# Mutations in an antibody Fv directed at an Mrr-like domain protein

The target is the restriction system protein Mrr-like N-terminal domain-containing protein from candidate division MSBL1, possibly a single domain of it: MHVASPNEYKEFRNTIKEVLSSAEEPMTWTEIKKKAKLKQKVPNNVWVRKMEKDIGLVRERSPKGTIWRLE

The starting Fv is: VH: EVQLVESGGGLVQPGGSLRLSCAASGFTIRSSFLHWVRQAPGKGLEWIGEIFAKSGVTNVHEKFKDRFTISVDKAKNSAYLQMNSLRAEDTAVYYCTRRRRRGRRRRQAAVWGQGTLVTVSS VL: DIQLTQSPSSLSASVGDRVTITCRASESVLKYSVNYLQWYQQKPGKAPKLLIYAASKLQSGVPSRFSGSGSGTDFTLTISSLQPEDFATYYCQQKGEEYTFGQGTKLEIK

Modelled complex:
């Protein structure tokens, strides 16, 4: 079982922060993954909850699915 | 009207300490990244660091980590820059700024304060 | 830490001139198909004002005579026809884990 290191979370968090802060519109996970060329198929829920605290990540329902934005 | 106002600058001797304040009005800092940037007289801009107000998580440039600390007081809607072991080269105008960000309904523009002058001299 | 070097350090120009200012990064600022580079204008005694973000996107309220171009390590700010209010100092900024500014380019009236 692979256990993600603190550095892996930090790199992922910084990626999400950078992508969302430069985006013109809120983004779905699929859009984020494609833009940042992330290998994960599904977002890590532990990291998502931590990012809500650390960088103000918000996930909301929308007509195009769950969108991600910064507070 | 959205504003950031820096205060606390002044004359201080080398080796001294000073705490700068950045008071926000027209928005709550809770969901904001706030940055400190300085500019020595006649010189260019220098980034010091940032803080996410909600969590208090900071990112301070390696050059300043051992002497400068960034903090927030959400109740006072303010951010702070604590500067210790001041040197002559720390003489500068110090700005706080909120980066452009996406709000719930619309984008929010970057905001800069007017700056506060710190002079480090004997 | 990414260093940004601007050219020229200063220049003189007349109202109506086309001006280009360059910014070179010591390593690429292109991440996730976005160039993490901004341009600021600063007038004496005033705080900086954001002009361009993501290398080429014009900030709301900034006149269209300003434009940015480039990718990776080499970037250009262009003012297509100088106006009297454009005489200022211009800075590029990169937005890595630690942010850095270029040393600035002072644009003076000829």
């Amino acid at each position: 079982m692979h256990v993600a290191s603190p550095n892996e979370y930090k790199e992922f968090r910084n990626t999400i922060k950078e992508v969302l802060s430069s985006a013109e519109e809120p983004m779905t996970w699929t859009e984020i993954k494609k833009k940042a060329k992330l290998k994960q198929k599904v977002p890590n829920n532990v990291w998502v909850r931590k990012m809500e605290k650390d960088i103000g990540l918000v996930r909301e329902r929308s007509p195009k699915g769950t969108i991600w934005r910064l507070e | 009207e959205v504003q950031l106002v820096e205060s606390g600058g002044g004359l201080v001797q080398p080796g001294g300490s000073l705490r700068l304040s950045c008071a926000a009005s027209g928005f709550t800092i809770r969901s904001s990244f706030l940055h400190w940037v300085r500019q020595a007289p006649g010189k260019g801009l220098e980034w010091i660091g940032e803080i996410f107000a909600k969590s208090g998580v900071t990112n301070v440039h390696e050059k300043f980590k051992d002497r400068f600390t960034i903090s927030v007081d959400k109740a006072k809607n303010s951010a702070y820059l604590q500067m210790n072991s001041l040197r002559a080269e720390d003489t500068a105008v110090y700005y706080c700024t909120r980066r452009r960000r996406r709000g719930r309904r619309r984008r929010q523009a970057a905001v800069w304060g007017q700056g506060t002058l710190v002079t480090v001299s004997s | 830490d990414i260093q940004l070097t601007q050219s020229p350090s200063s220049l003189s120009a007349s109202v109506g001139d086309r001006v280009t200012i360059t910014c070179r990064a010591s390593e690429s600022v292109l991440k996730y198909s976005v160039n993490y580079l901004q341009w600021y204008q600063q007038k004496p005694g005033k705080a900086p004002k954001l002009l361009i973000y993501a290398a080429s996107k014009l900030q709301s309220g900034v006149p269209s005579r300003f434009s940015g171009s480039g990718s990776g390590t080499d970037f250009t700010l262009t003012i297509s026809s100088l106006q009297p209010e454009d005489f200022a100092t211009y800075y590029c900024q990169q937005k890595g884990e630690e942010y850095t500014f270029g040393q600035g380019t002072k644009l003076e009236i000829k």

The site spans the target helix bearing Asn14, Thr15, Lys17 and Glu18, the neighboring Ala36, an acidic loop at Glu24 and Glu25, the stretch from Lys53 to Gly56, and the terminal Glu71. Binder residues are marked heavy or light and numbered sequentially along each chain. All structures and binding effects described here, however plausible, are computed and have not been measured.

## Round 1

Heavy Arg102Tyr + light Lys57Leu is predicted to bind worse than the start. Originally, heavy Arg102 forms a salt bridge with target Glu25, and light Lys57 with target Glu24. The variant cannot be placed reliably, but removing positive charge beside this acidic loop is a plausible cost.

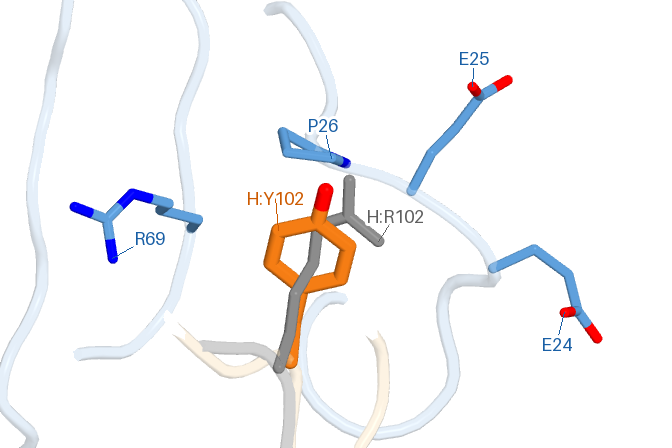
Heavy Arg102Tyr near target Glu24 and Glu25, with the old side chain gray, the new one orange and target residues blue. In every panel, a dashed line is a polar contact in that particular model; the discussion ignores those that don't recur across predictions.

## Round 2

The calculation disfavors heavy Glu50Gln + heavy Arg99Thr. Heavy Glu50 in CDR-H2 pairs with target Lys17, a salt bridge that neutral glutamine cannot form, while heavy Arg99 only grazes target Ser21. The new binding geometry is uncertain.

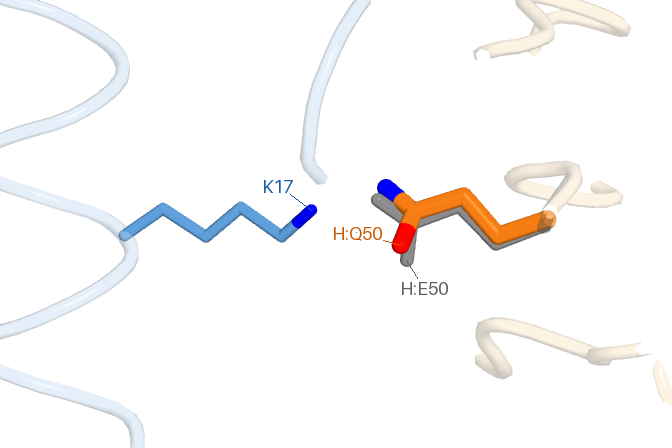
Heavy Glu50Gln beside target Lys17, with the variant superimposed on the earlier pose.

## Round 3

For heavy Lys54Pro + light Tyr32Arg, the predicted effect is negative. Heavy Lys54 pairs with target Glu71. Light Tyr32 in CDR-L1 hydrogen-bonds to target Thr15 and rests against Glu18, Val19 and Ala36. No dependable model of the complex emerges, and losing either the charge pair or the aromatic packing could be responsible.

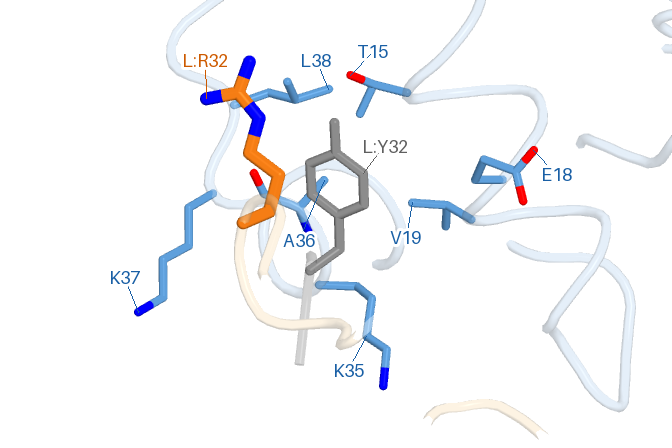
Light Tyr32Arg with target Thr15, Glu18, Val19 and Ala36.

## Round 4

Heavy Phe52Lys + light Tyr32Gln is predicted to weaken binding. Heavy Phe52 in CDR-H2 covers target Asp54, Ile55 and Gly56. Both mutations replace a packed ring with a flexible polar side chain, probably covering the surface less well, although the new contacts are unresolved.

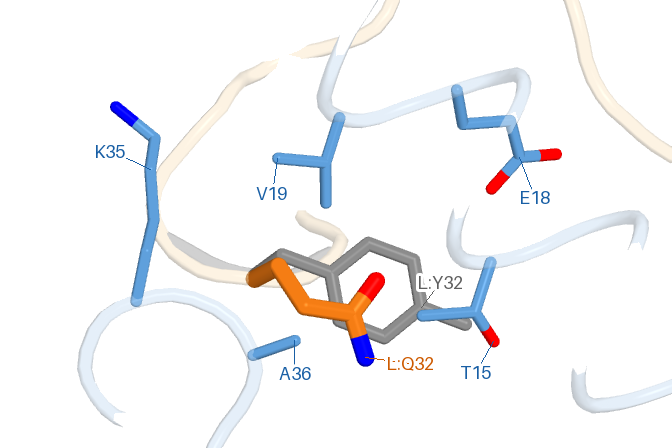
Light Tyr32Gln, overlaid on the earlier pose, near target Thr15, Glu18 and Val19.

## Round 5

Heavy Lys54Thr + heavy Arg99Val is disfavored by the calculation. The variant's placement is unclear, but threonine, like proline, cannot keep the salt bridge from heavy Lys54 to target Glu71.

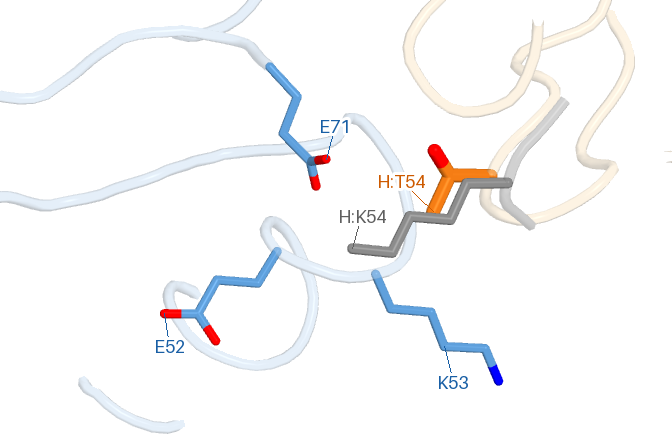
Heavy Lys54Thr, overlaid on the earlier pose, near target Glu52, Lys53 and Glu71.

## Round 6

With heavy Arg30Asp + heavy Lys54Gly, the Fv is predicted to bind worse. Heavy Arg30 in CDR-H1 has no persistent partner, so suspicion again falls on losing the lysine facing target Glu71. The paired mutations and an unreliable pose leave this unproven.

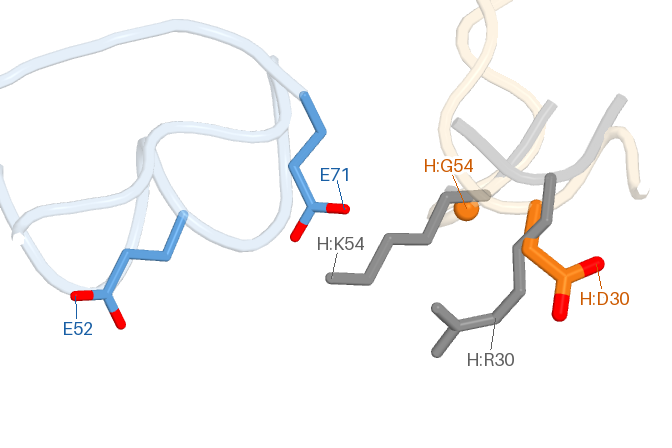
Heavy Arg30Asp + heavy Lys54Gly, with target Glu52 and Glu71.

## Round 7

Light Val34Ile + light Tyr36Leu is predicted to strengthen binding, and this CDR-L1 variant replaces the start as the best design so far. Where valine only brushes the target, light Ile34 nestles against target Thr15, Val19, Lys35 and Ala36. Light Leu36 keeps contact with target Glu18 but loses the hydrogen bond to its backbone. Light Tyr32 also shifts from target Ala36 toward Glu11 and Phe12. A closer nonpolar fit of the whole loop may explain the gain.

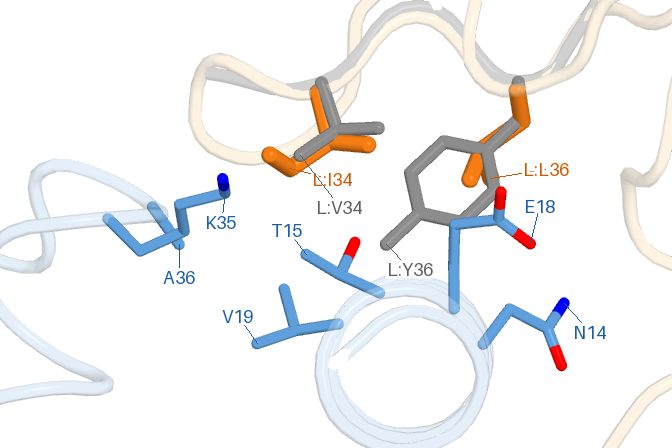
Light Val34Ile + light Tyr36Leu near target Thr15, Glu18, Val19 and Ala36, with the old binder superimposed on the new pose.

## Round 8

Against this new design, heavy Arg107Lys + light Gly96Lys has a negative predicted effect. The salt bridge from heavy Arg107 to target Glu24 fades to a marginal contact. Light Lys96 in CDR-L3 retains the backbone hydrogen bond to target Asn14 and reaches target Glu11, but light Glu97 now also lies near Glu11, where repulsion is likely.

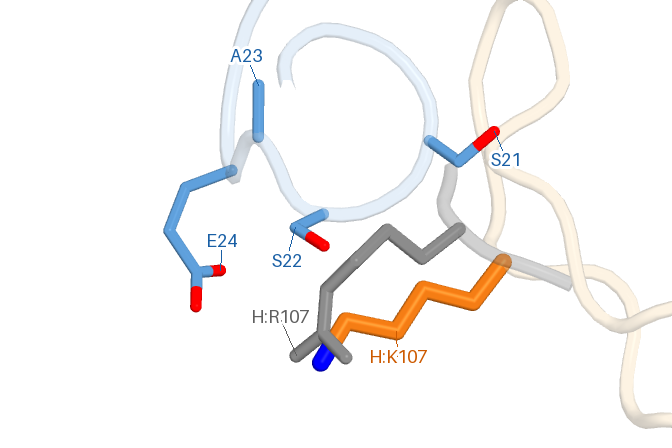
Heavy Arg107Lys beside target Ser21 through Glu24.

## Round 9

Heavy Arg100Thr + light Glu97Gln leaves predicted binding essentially unchanged and is not kept. The hydrogen bond from heavy Arg100 to target Ser22 disappears, as does the salt bridge from light Glu97 to target Lys10. Heavy Val57 gains contact with target Asp54, but it is unclear why the losses cost so little.

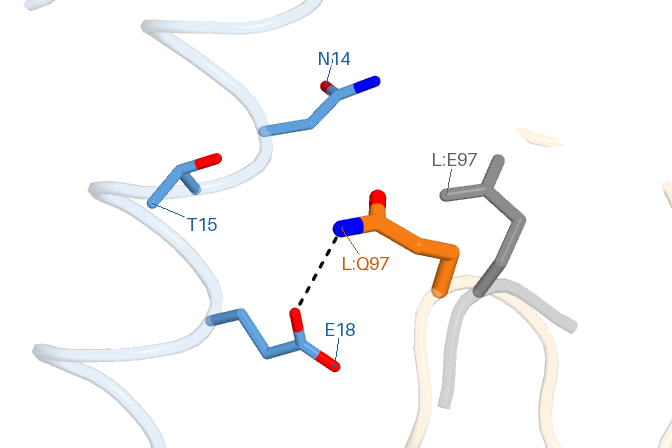
Light Glu97Gln near target Asn14, Thr15 and Glu18, with the old binder overlaid on the new pose.

## Round 10

The calculation favors heavy Arg107Lys + light Glu97Leu, and both mutations are carried forward. Light Leu97 trades the salt bridge for packing along target Asn7, Lys10 and Glu11. Heavy Lys107 has no stable contact here, while heavy Arg101 gains one with target Leu70. Leucine may suit the aliphatic parts of the helix side chains while removing an acid near target Glu11, though its contribution is not isolated.

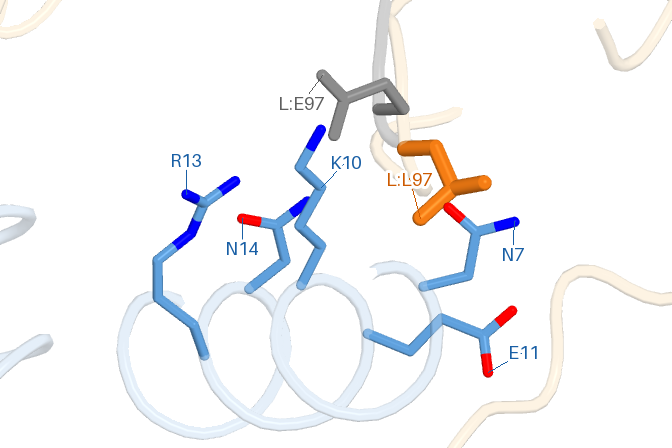
Light Glu97Leu with target Asn7, Lys10 and Glu11.

## Round 11

Light Tyr32Asp + light Tyr99Arg is predicted to bind worse than the best design so far. Aspartate loses the ring's packing against target Glu11, Phe12, Thr15 and Leu38. Light Arg99, replacing a scarcely engaged tyrosine, pairs with target Glu18 but also approaches the positive Lys17, which may offset that attraction.

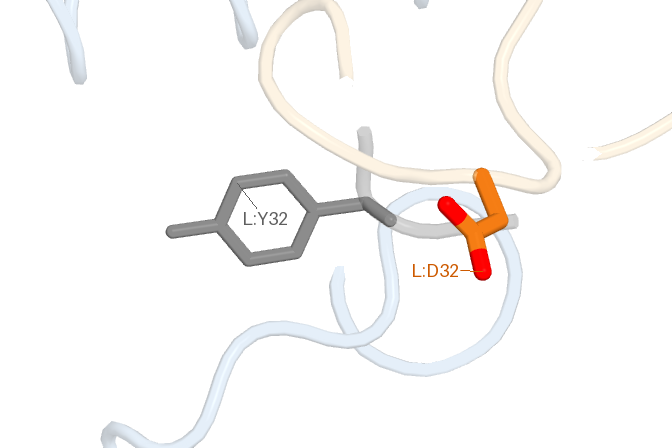
Light Tyr32Asp, with the old binder overlaid on the new pose and no target residue near enough to draw.

## Round 12

Heavy Glu50Arg + heavy Phe52His is strongly disfavored by the calculation. Arginine reverses the charge that paired with target Lys17, and histidine offers a more polar ring where phenylalanine covered target Ile55. Repulsion and poorer packing are only inferences, since the variant has no trustworthy pose.

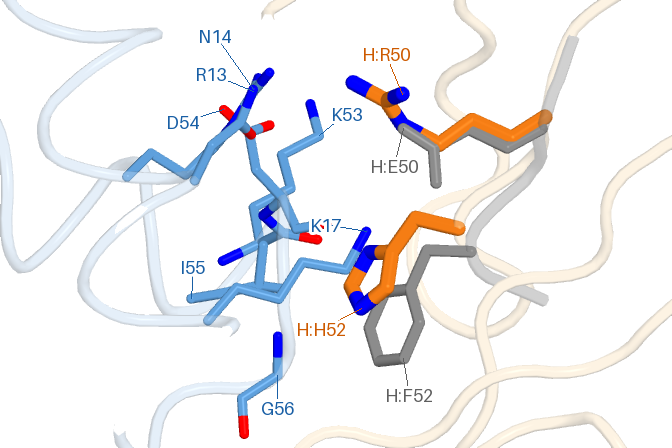
Heavy Glu50Arg + heavy Phe52His, superimposed on the earlier pose, near target Lys17, Asp54 and Ile55.

## Round 13

Light Lys57Met + light Gly96Lys is predicted to bind far better and becomes the best design so far. Light Lys57 in CDR-L2 by now sits near target Lys35, and methionine removes that like-charge pairing without making a lasting contact. Light Lys96 keeps the backbone bond to target Asn14 and forms a salt bridge with Glu11. Heavy Arg99 also engages target Ile55 and Leu70.

Light Gly96Lys was part of the disfavored pair in round 8. Its neighbor is now leucine instead of glutamate, which may matter, but the accompanying mutation differs too.

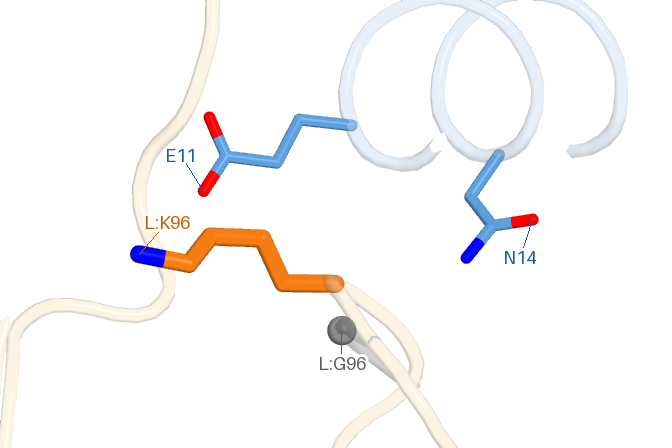
Light Gly96Lys with target Glu11 and Asn14.

## Round 14

The predicted effect of heavy Arg99Pro + light Leu30Arg is positive, and both are retained. Proline in CDR-H3 gives up contacts with target Lys17, Ile55 and Leu70, while light position 30 has no steady partner before or after. Heavy Phe33 regains packing with target Lys17, and heavy Ser31 and Lys54 with target Glu71. Proline may reshape the loop or relieve positive charge near target Lys17, but the contacts do not settle the cause.

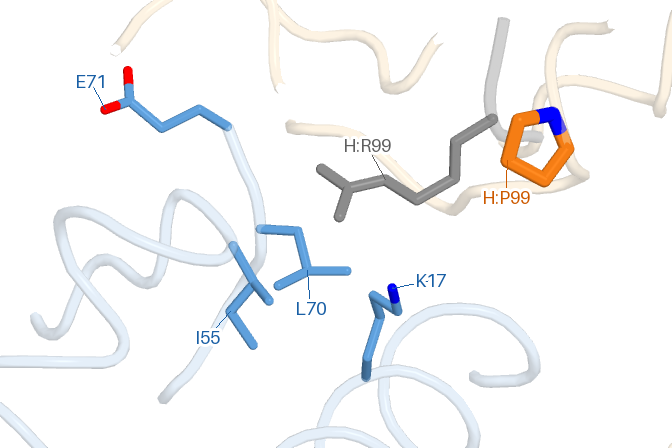
Heavy Arg99Pro with target Lys17, Ile55, Leu70 and Glu71.

## Round 15

Light Ser33Thr + light Leu36Glu is predicted to weaken binding greatly. Light Thr33 keeps most of serine's interactions but loses the side-chain hydrogen bond to the backbone of target Ala36. Light Glu36 exchanges packing against target Thr15 and Glu18 for a hydrogen bond to Thr15. Introducing an acid where leucine touched target Glu18 is a plausible cause.

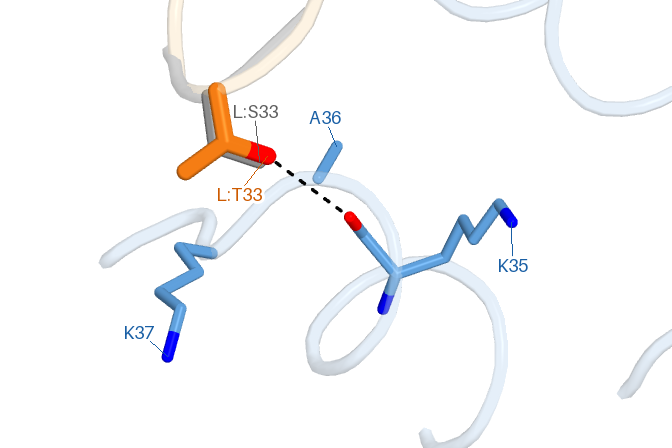
Light Ser33Thr beside target Lys35, Ala36 and Lys37.

## The resulting design and the target's preferences

The overall best design comes from round 14 and is predicted to bind far better than the start. It carries heavy Arg99Pro + Arg107Lys and light Leu30Arg + Val34Ile + Tyr36Leu + Lys57Met + Gly96Lys + Glu97Leu, and its interface is modelled with confidence.

Its sequence is: VH: EVQLVESGGGLVQPGGSLRLSCAASGFTIRSSFLHWVRQAPGKGLEWIGEIFAKSGVTNVHEKFKDRFTISVDKAKNSAYLQMNSLRAEDTAVYYCTRPRRRGRRRKQAAVWGQGTLVTVSS VL: DIQLTQSPSSLSASVGDRVTITCRASESVRKYSINLLQWYQQKPGKAPKLLIYAASMLQSGVPSRFSGSGSGTDFTLTISSLQPEDFATYYCQQKKLEYTFGQGTKLEIK

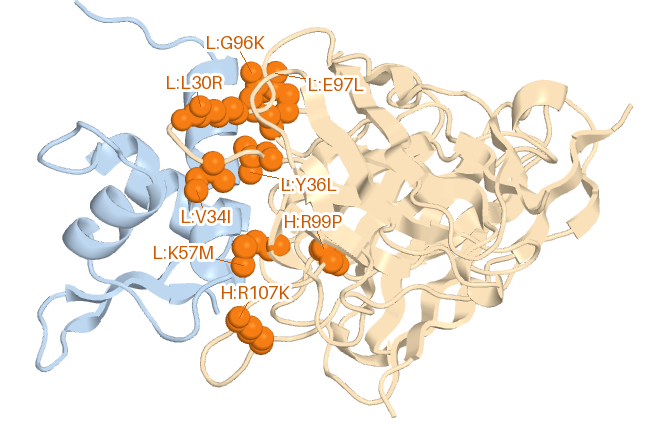
The final complex, with the target pale blue, the binder pale orange and side chains that differ from the start as orange spheres.

The predictions favor nonpolar coverage of the target surface around Thr15, Val19 and Ala36, with an aromatic ring at light 32 and aliphatic side chains at light 34 and 36. Light Ser33 bonds to the adjacent target backbone, light Leu97 extends the packing toward target Asn7, and heavy Phe33 and Phe52 cover target Ile55.

Around these patches, the favored design matches charges: light Lys31 and Lys96 with target Glu11, light Lys95 and heavy Arg100 with target Glu18, heavy Lys107 with target Glu24, heavy Lys54 with target Glu71, and light Glu98 with target Lys10.

Because mutations come in pairs, single-position advice is tentative. The predictions discourage replacing light Tyr32 or heavy Glu50, Phe52 and Lys54, putting an acid at light 36, and placing positive charge against target Lys17 or Lys35.